The target was the small ribosomal subunit protein bS6 from Alphaproteobacteria.

Target sequence: MALYEHTFIARQDLSTAQAEGLIEHFQQVLTDNGGSVSDTEYWGLKTMAYKINKNRKGHYAYMRSDAPSAAVQEMERLMRLHDDVMRVLTVRVDEHEEGPSAVIQAKNARDERGPRRDRGPRRD

Starting nanobody, numbered sequentially along the chain like the target: QVQLVESGGGLVQAGGSLRLSCAASGSIRSAVGVGWYRQAPGKQRELVAAIFLGVDLEYADSVKGRFTLSRDNAKNTVYLQMNSLKPEDTAVYYCNVEGRYDYWGQGTQVTVSS

Modelled complex:
Amino acid sequence: MALYEHTFIARQDLSTAQAEGLIEHFQQVLTDNGGSVSDTEYWGLKTMAYKINKNRKGHYAYMRSDAPSAAVQEMERLMRLHDDVMRVLTVRVDEHEEGPSAVIQAKNARDERGPRRDRGPRRD
Amino acid sequence: QVQLVESGGGLVQAGGSLRLSCAASGSIRSAVGVGWYRQAPGKQRELVAAIFLGVDLEYADSVKGRFTLSRDNAKNTVYLQMNSLKPEDTAVYYCNVEGRYDYWGQGTQVTVSS
């Protein structure tokens, strides 16, 4: 058993509901194989730094797990075979942070000092 | 909330080197993209170098072989080693971290004199 963070990107032409369904699907794969998933996040349809399989955008998804390595390997095997999944990254971690992922939502609080709004726009 | 602080810019002679650093206030280990962009006066911001999903390195054609992107997840820091600098590399350089949200640093000026 070890702690992991997983990020995957699904092809751009899925609906939001279909992308969220993929998160549920792979969460179930981990739990069916003896793991547990403590948190999932859907990060939306985002522009990628470069094209993947002619997609300029992708649906970004995030999960935190506590799982046997075999469960993670099976989930990644299924992800690589899945027609809708373009990329997967798994990082083994020593601990999960509590609350939303470290790359976080605070911009809407209007209390933020983050430079996103006041500094250079995204590359498009 | 993640804040990004760039450092290491400055004035350098053509052919010289600079190393840019970008310190993040939070973890970047699971960020889907980390990298550097630049904007010269009167030009659009352009990608310089990025690591996508921890494995896919992308460099602008104009910097290949001269610039090297790296990161140190333990220090939450992204680096850009810039060698063989040319006057056309003169720009403000911005650190970018993409994940749930898209974060940008304040920018650091790089000026390459001939």

All structures and outcomes here were computed rather than measured, with binding judged from the scores of predicted interfaces.

The first mutant carried A31P in CDR1, where the alanine only grazed the target's V103. The modelled interaction got much weaker, and the starting design remained the baseline. No reliable pose emerged. So little contact was at stake that proline's restriction of the loop backbone is the likelier cause.

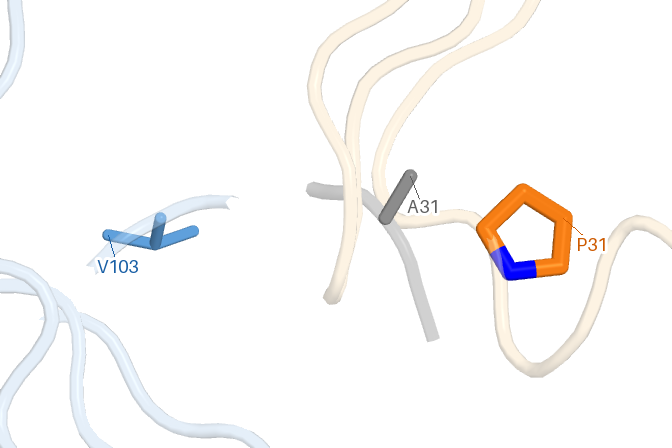
The A31P swap near target V103, with the old side chain in gray, the new one in orange and target residues in blue. Throughout, dashed lines are the polar contacts of just the one model drawn; the description keeps to bonds found in a majority of the models.

The next mutant combined L53W in CDR2 with G99E and R100L in CDR3. L53 had rested on target I9 and R87, and G99 and R100 both made backbone hydrogen bonds to target K46. R100 also lay against target W43 and formed a salt bridge with E41. The combination was predicted to weaken binding. In a shifted pose, the tryptophan covered more of the target's strands, including T7, F8 and L89, but the salt bridge and both hydrogen bonds were gone. The added surface apparently did not make up for them.

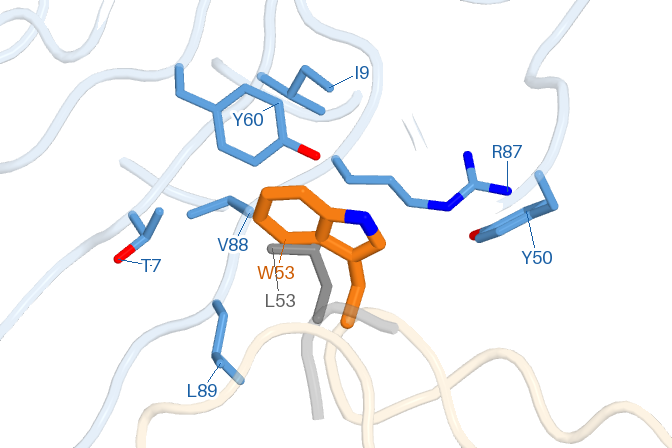
L53W among target T7, I9, Y60, R87 and L89.

R100L was then paired with Y101E, replacing the arginine that met target E41 and the tyrosine that leaned on target I104 and Q105. The pair was predicted to be strongly deleterious, and the binder could not be placed with confidence. Removing a positive charge while adding a negative one may have suited the neighborhood of E41 poorly.

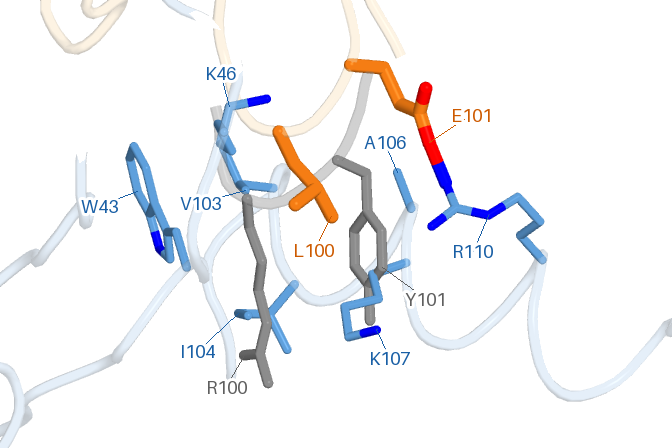
R100L and Y101E near target W43, K46 and I104.

Y101N changed only the CDR3 tyrosine, taking its ring away from target I104 and Q105. This mutant was inferior by the score and had no dependable pose. A short polar amide is probably a poor cover for a nonpolar side chain such as isoleucine.

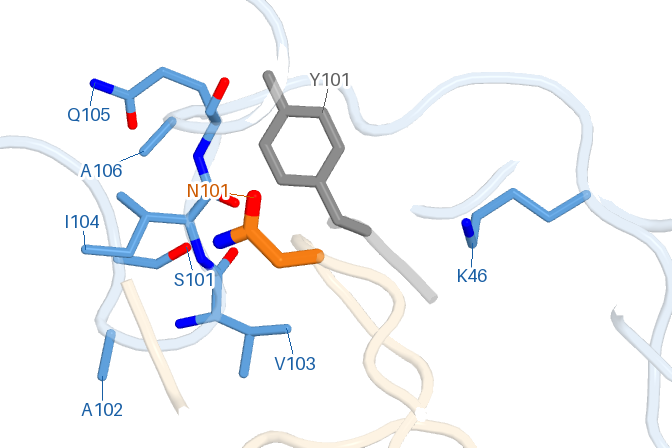
Y101N beside target V103, I104 and Q105.

Two CDR2 swaps came together in F52H and L53M. The phenylalanine had touched target A49 and Y50, and the leucine I9 and R87. The modelled interaction got stronger, and this mutant became the baseline. H52 stayed against target Y50, while M53 reached T7, I9, R87, V88 and L89. A flexible, unbranched side chain plausibly fitted this largely nonpolar patch well, although neither swap was tested alone. The pose also moved, costing the binder's R29 its salt bridge with target E5.

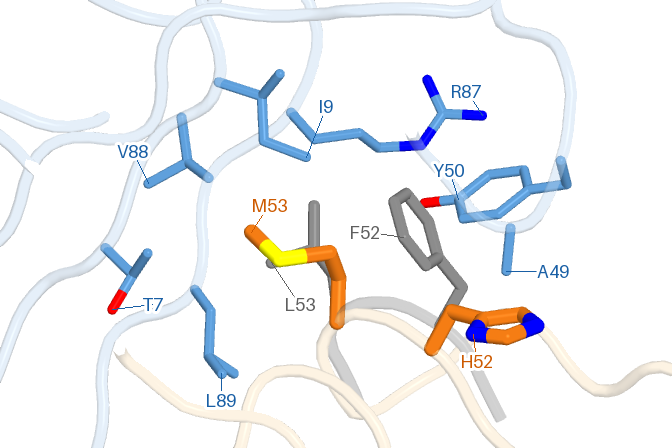
F52H and L53M with target T7, I9, Y50, R87 and L89.

In CDR3, R100N was combined with Y103F. In this baseline the arginine lay on target W43, and the tyrosine hydrogen-bonded to the backbone of target A102 and V103. Binding was predicted to weaken sharply, and no convincing complex formed in the model. Asparagine lacks arginine's reach and phenylalanine lacks tyrosine's hydroxyl, so either loss could have mattered.

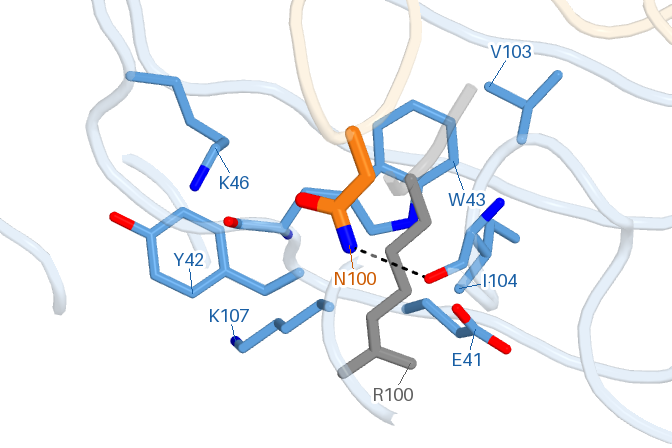
R100N near target E41, W43 and K46.

S30P in CDR1 and E58H in CDR2 replaced a serine hydrogen-bonded to target E5 and a glutamate at the fringe of target A49. Together they were predicted to be beneficial, and both were carried forward. P30 settled against target W43 and Y62, and H58 against Y50, so each swap set a ring against aromatic surface. As the binder shifted, its R29 regained the salt bridge with target E5 and its S27 gained a hydrogen bond to target E97. Any of these changes may have contributed.

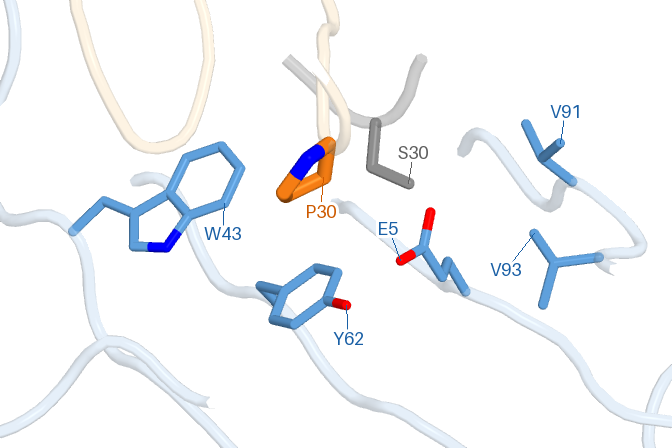
S30P among target E5, W43 and Y62.

R29P and V32A altered two well-connected CDR1 residues. The arginine had formed salt bridges with target E5 and E97, and the valine had nestled among target T7, W43 and Y60. The mutant was far inferior by the score, and its pose was uncertain. It had given up charge pairing and nonpolar bulk at once, and a second consecutive proline may also have strained the loop.

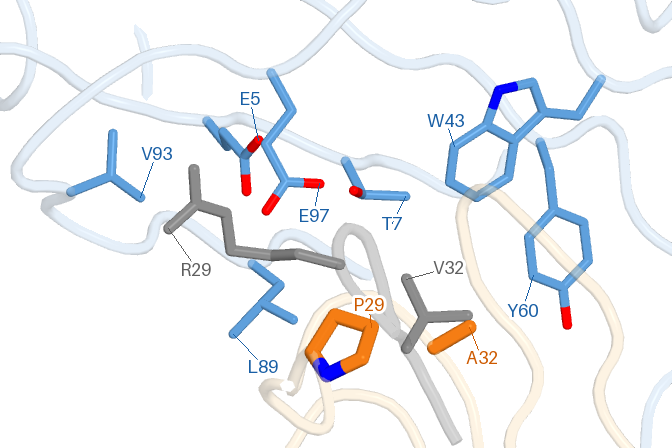
R29P and V32A near target E5, T7, W43, Y60 and E97.

E98G removed a CDR3 side chain that lay against target Y60 and hydrogen-bonded to it. The modelled interaction got weaker. Glycine made no lasting contact, and in the altered pose the binder's D102 lost its salt bridge with target K46. The glutamate had probably helped to position the loop as well as supplying contacts of its own.

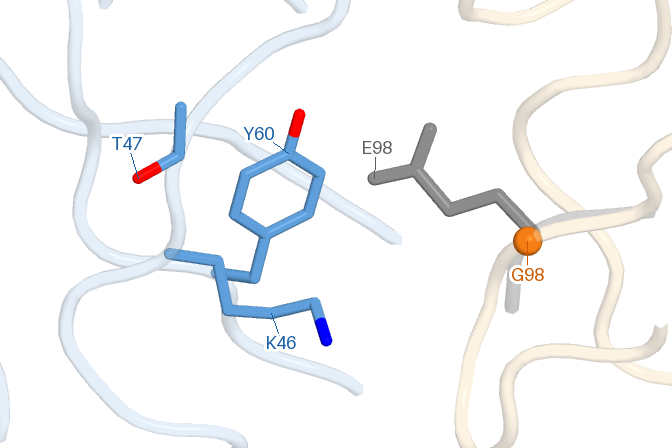
E98G near target K46, T47 and Y60.

R29M, D56E and Y101W changed one residue in each CDR. R29 had paired with target E5 and E97, D56 with target R87, and Y101 had touched target V103. The set was predicted to be deleterious. E56 preserved the salt bridge, and W101 found the target loop from G99 to S101. M29, however, touched only target V91, and the binder's P30 left target W43 and Y62. The cost seems to have fallen mainly on CDR1, though the swaps cannot be separated.

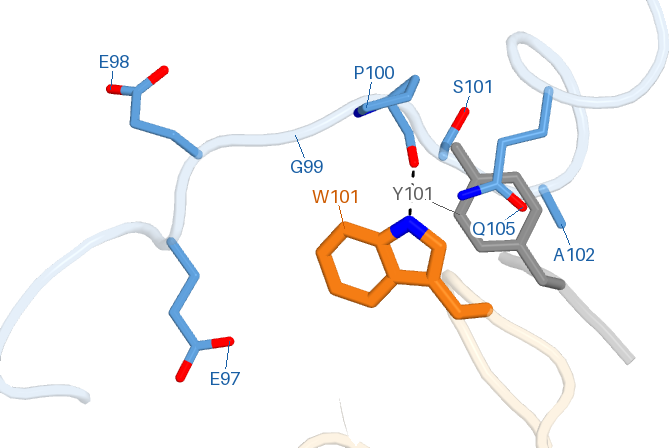
Y101W beside target G99, P100 and S101.

P30V and D102G replaced the proline on target W43 and Y62 and the CDR3 aspartate paired with target K46. The two were predicted to weaken binding. V30 moved to target V91, G102 made almost no contact, and the binder's R29 parted from target E5. The loss of salt bridges from two loops offers a reasonable explanation.

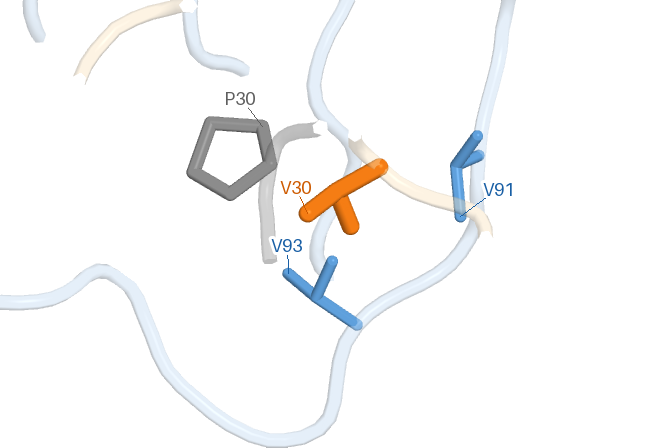
P30V near target V91 and V93.

Y101L exchanged the tyrosine resting on target V103 for a smaller nonpolar residue. The swap was predicted to be neutral and was not kept. Leucine touched target A102, and the binder's R100 gained contact with target S101 and V103, while its D102 lost the salt bridge with K46. Set beside the earlier asparagine, this suggested that nonpolar character mattered more here than a ring, although the two were tested on different baselines.

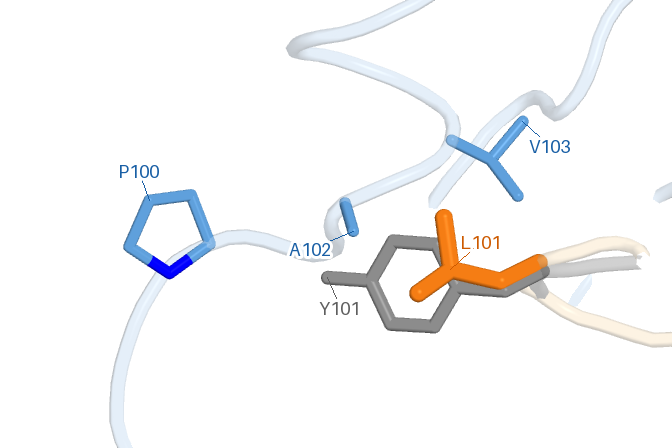
Y101L beside target P100, A102 and V103.

M53Q came with R100V. The methionine had spanned target T7, I9 and R87 to L89. The arginine had paired with target E41 and touched W43 and P100, despite the like charge of target R64 nearby. The modelled interaction got much weaker, with no trustworthy pose to inspect. Glutamine would bring a polar amide to a largely nonpolar patch, and valine could not form the salt bridge, so both contact sites were probably compromised.

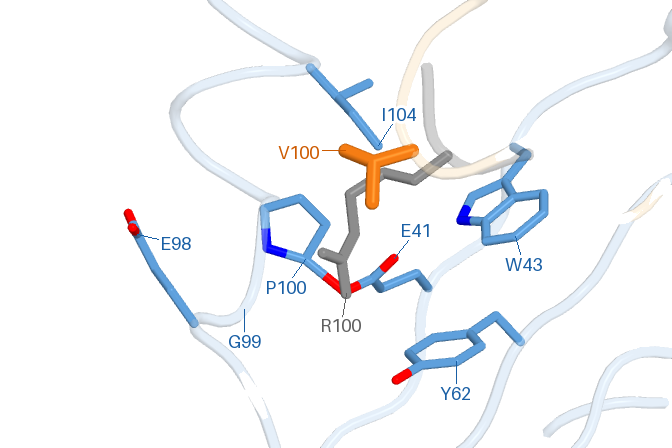
R100V near target E41, W43 and P100.

Another mutant joined R100N to D102W, replacing the CDR3 partners of target E41 and K46, respectively. It proved inferior by the score. N100 touched target W43 and hydrogen-bonded to K46, and W102 reached target A49. These contacts apparently did not compensate for two salt bridges, and the rearrangement also drew the binder's V32 and E98 off target Y60.

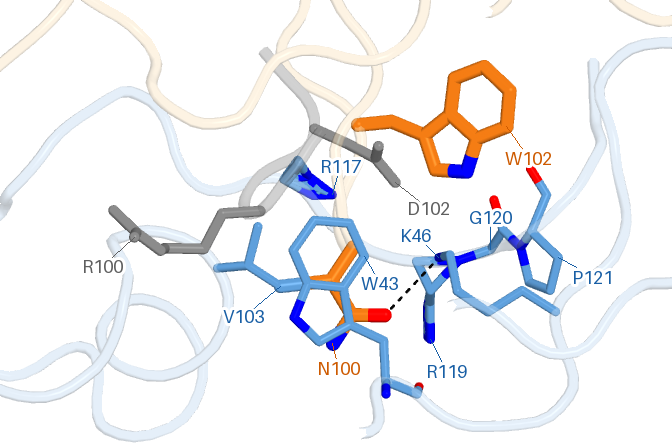
R100N and D102W with target W43, K46 and V103.

S27K, P30N and R100Y were made together. S27 had hydrogen-bonded to target E97, P30 had lain on target W43 and Y62, and R100 had paired with target E41. The predicted effect was strongly deleterious. N30 kept both aromatic neighbors and added a hydrogen bond to Y62, and Y100 stayed on W43, but K27 found no stable partner. CDR3 lost its salt bridges to both E41 and K46, which again suggested that ring contacts were no substitute for charge pairing there.

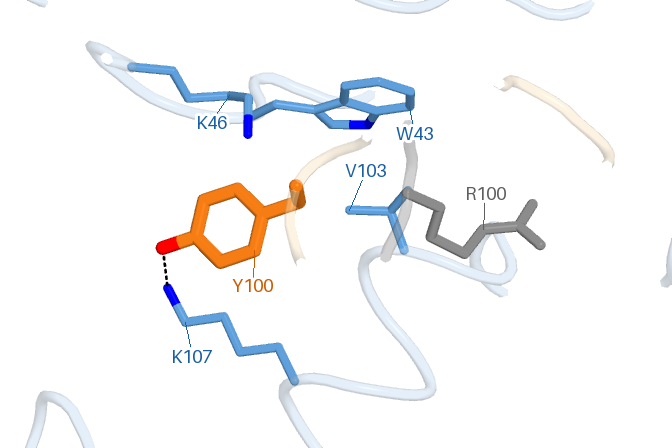
R100Y among target W43, K46, V103 and K107.

G33L added a side chain at a CDR1 position that had made no consistent contact with the target. It was predicted to strengthen binding, giving a new baseline. The leucine itself only brushed target A49, so direct contact explains little. It may instead have adjusted how the loops sat: the binder's H52 gained a hydrogen bond to target Y50, and its E98 left target Y60 for a salt bridge with K46.

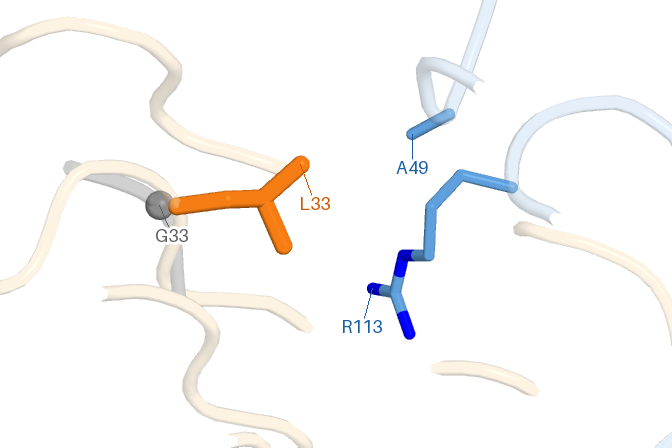
G33L near target A49 and R113.

L33I was then tried with E98T and D102E. L33 had been at the edge of target A49, E98 had paired with target K46, and D102 no longer had a regular partner. Binding was predicted to become much weaker. I33 made closer contact with A49, but neither T98 nor E102 engaged the target, and the hydrogen bond from the binder's H52 to target Y50 disappeared. Losing the E98 salt bridge was a plausible cause, though the branched isoleucine may also have disturbed the loops.

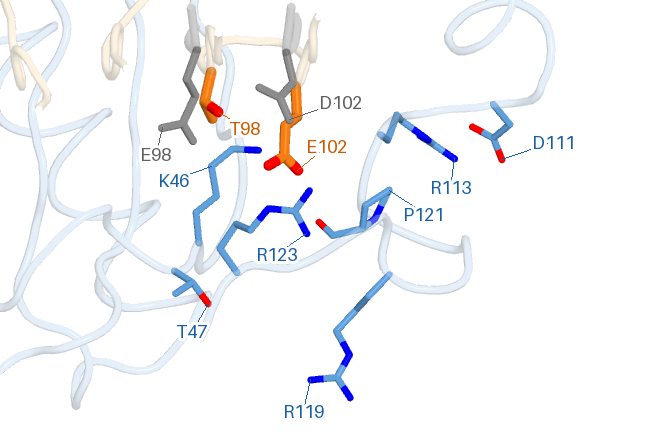
E98T and D102E near target K46 and T47.

P30I, V32T and D56W replaced the proline on target W43 and Y62, the valine among target T7, W43 and Y60, and the aspartate paired with target R87. The mutant was superior by the score and became the baseline. I30 lay against target E5 and V91, T32 retained T7 and Y60, and W56 rested on R87, as an indole can on an arginine. In the new pose, the binder's R29 traded its E5 salt bridge for contact with target V91 and a hydrogen bond to the backbone of R92, and framework L47 met target Y50. The improved fit seems to have outweighed the lost salt bridges, but no single swap can be credited.

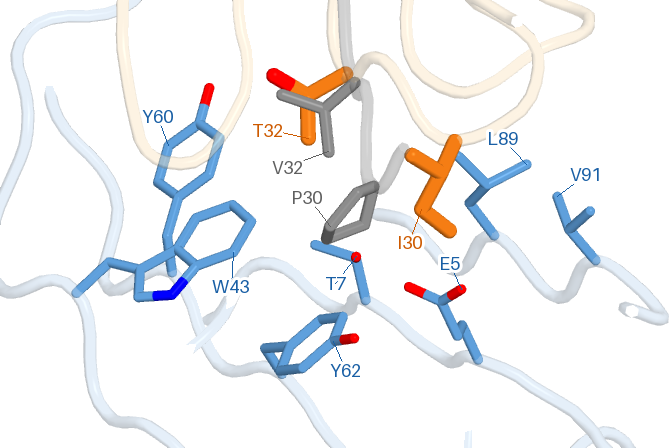
P30I and V32T with target E5, T7, Y60 and V91.

M53Y and H58Y put two tyrosines into CDR2. M53 had been touching target T7 to I9 and R87 to L89, and H58 had lain against target Y50. The modelled interaction got much weaker, and the pose could not be settled. A rigid ring may have been too bulky for the methionine's site, in keeping with the earlier tryptophan mutant, although H58Y could share the blame.

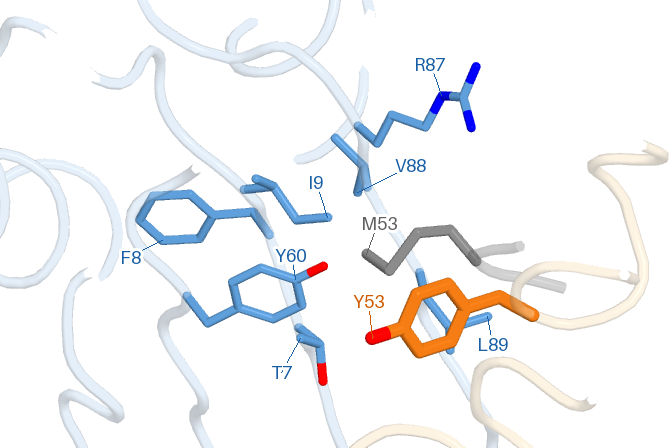
M53Y among target T7, F8, I9, R87 and L89.

The best design overall was therefore the mutant that introduced P30I, V32T and D56W. It differed from the start by S30I, V32T, G33L, F52H, L53M, D56W and E58H, was far superior by the score, and had a confidently predicted interface.

Final sequence: QVQLVESGGGLVQAGGSLRLSCAASGSIRIATLVGWYRQAPGKQRELVAAIHMGVWLHYADSVKGRFTLSRDNAKNTVYLQMNSLKPEDTAVYYCNVEGRYDYWGQGTQVTVSS

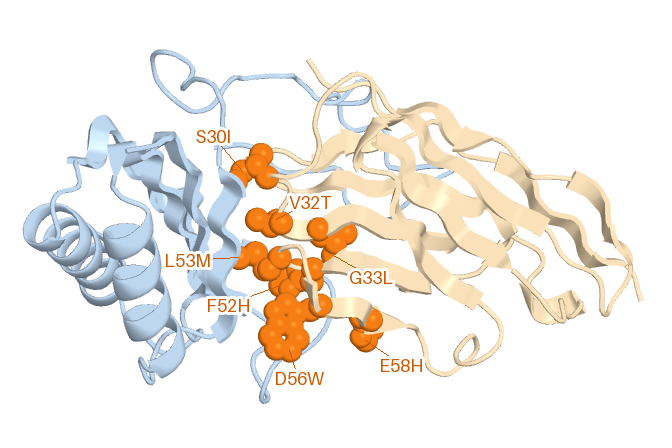
The final complex, with the target in pale blue, the binder in pale orange and side chains that differ from the start as orange spheres.

For this target, the predictions favor a flexible nonpolar side chain, methionine, at binder position 53, spread across target T7 to I9 and R87 to L89. Around it they favor rings: tryptophan at 56 against target R87, and histidines at 52 and 58 against target Y50, with H52 also hydrogen-bonding to Y60 and R87. In CDR1 they favor arginine at 29 and isoleucine at 30 over target V91, a compact threonine at 32 against T7 and Y60, and leucine at 33, probably for an indirect role. In CDR3 they favor arginine at 100, which pairs with target E41 and lies on W43, and tyrosine at 103, which holds target I104. Every mutant lacking R100 fared worse, although it was never changed alone.

The predictions argue against proline at 31, the loss of glutamate at 98 and a small polar residue at 101, each shown by a single swap. Less directly, they discourage replacing R29 or putting a bulky ring or a polar amide at 53. They do not require every salt bridge, since those to target E5 and R87 were given up in a design predicted to bind more strongly.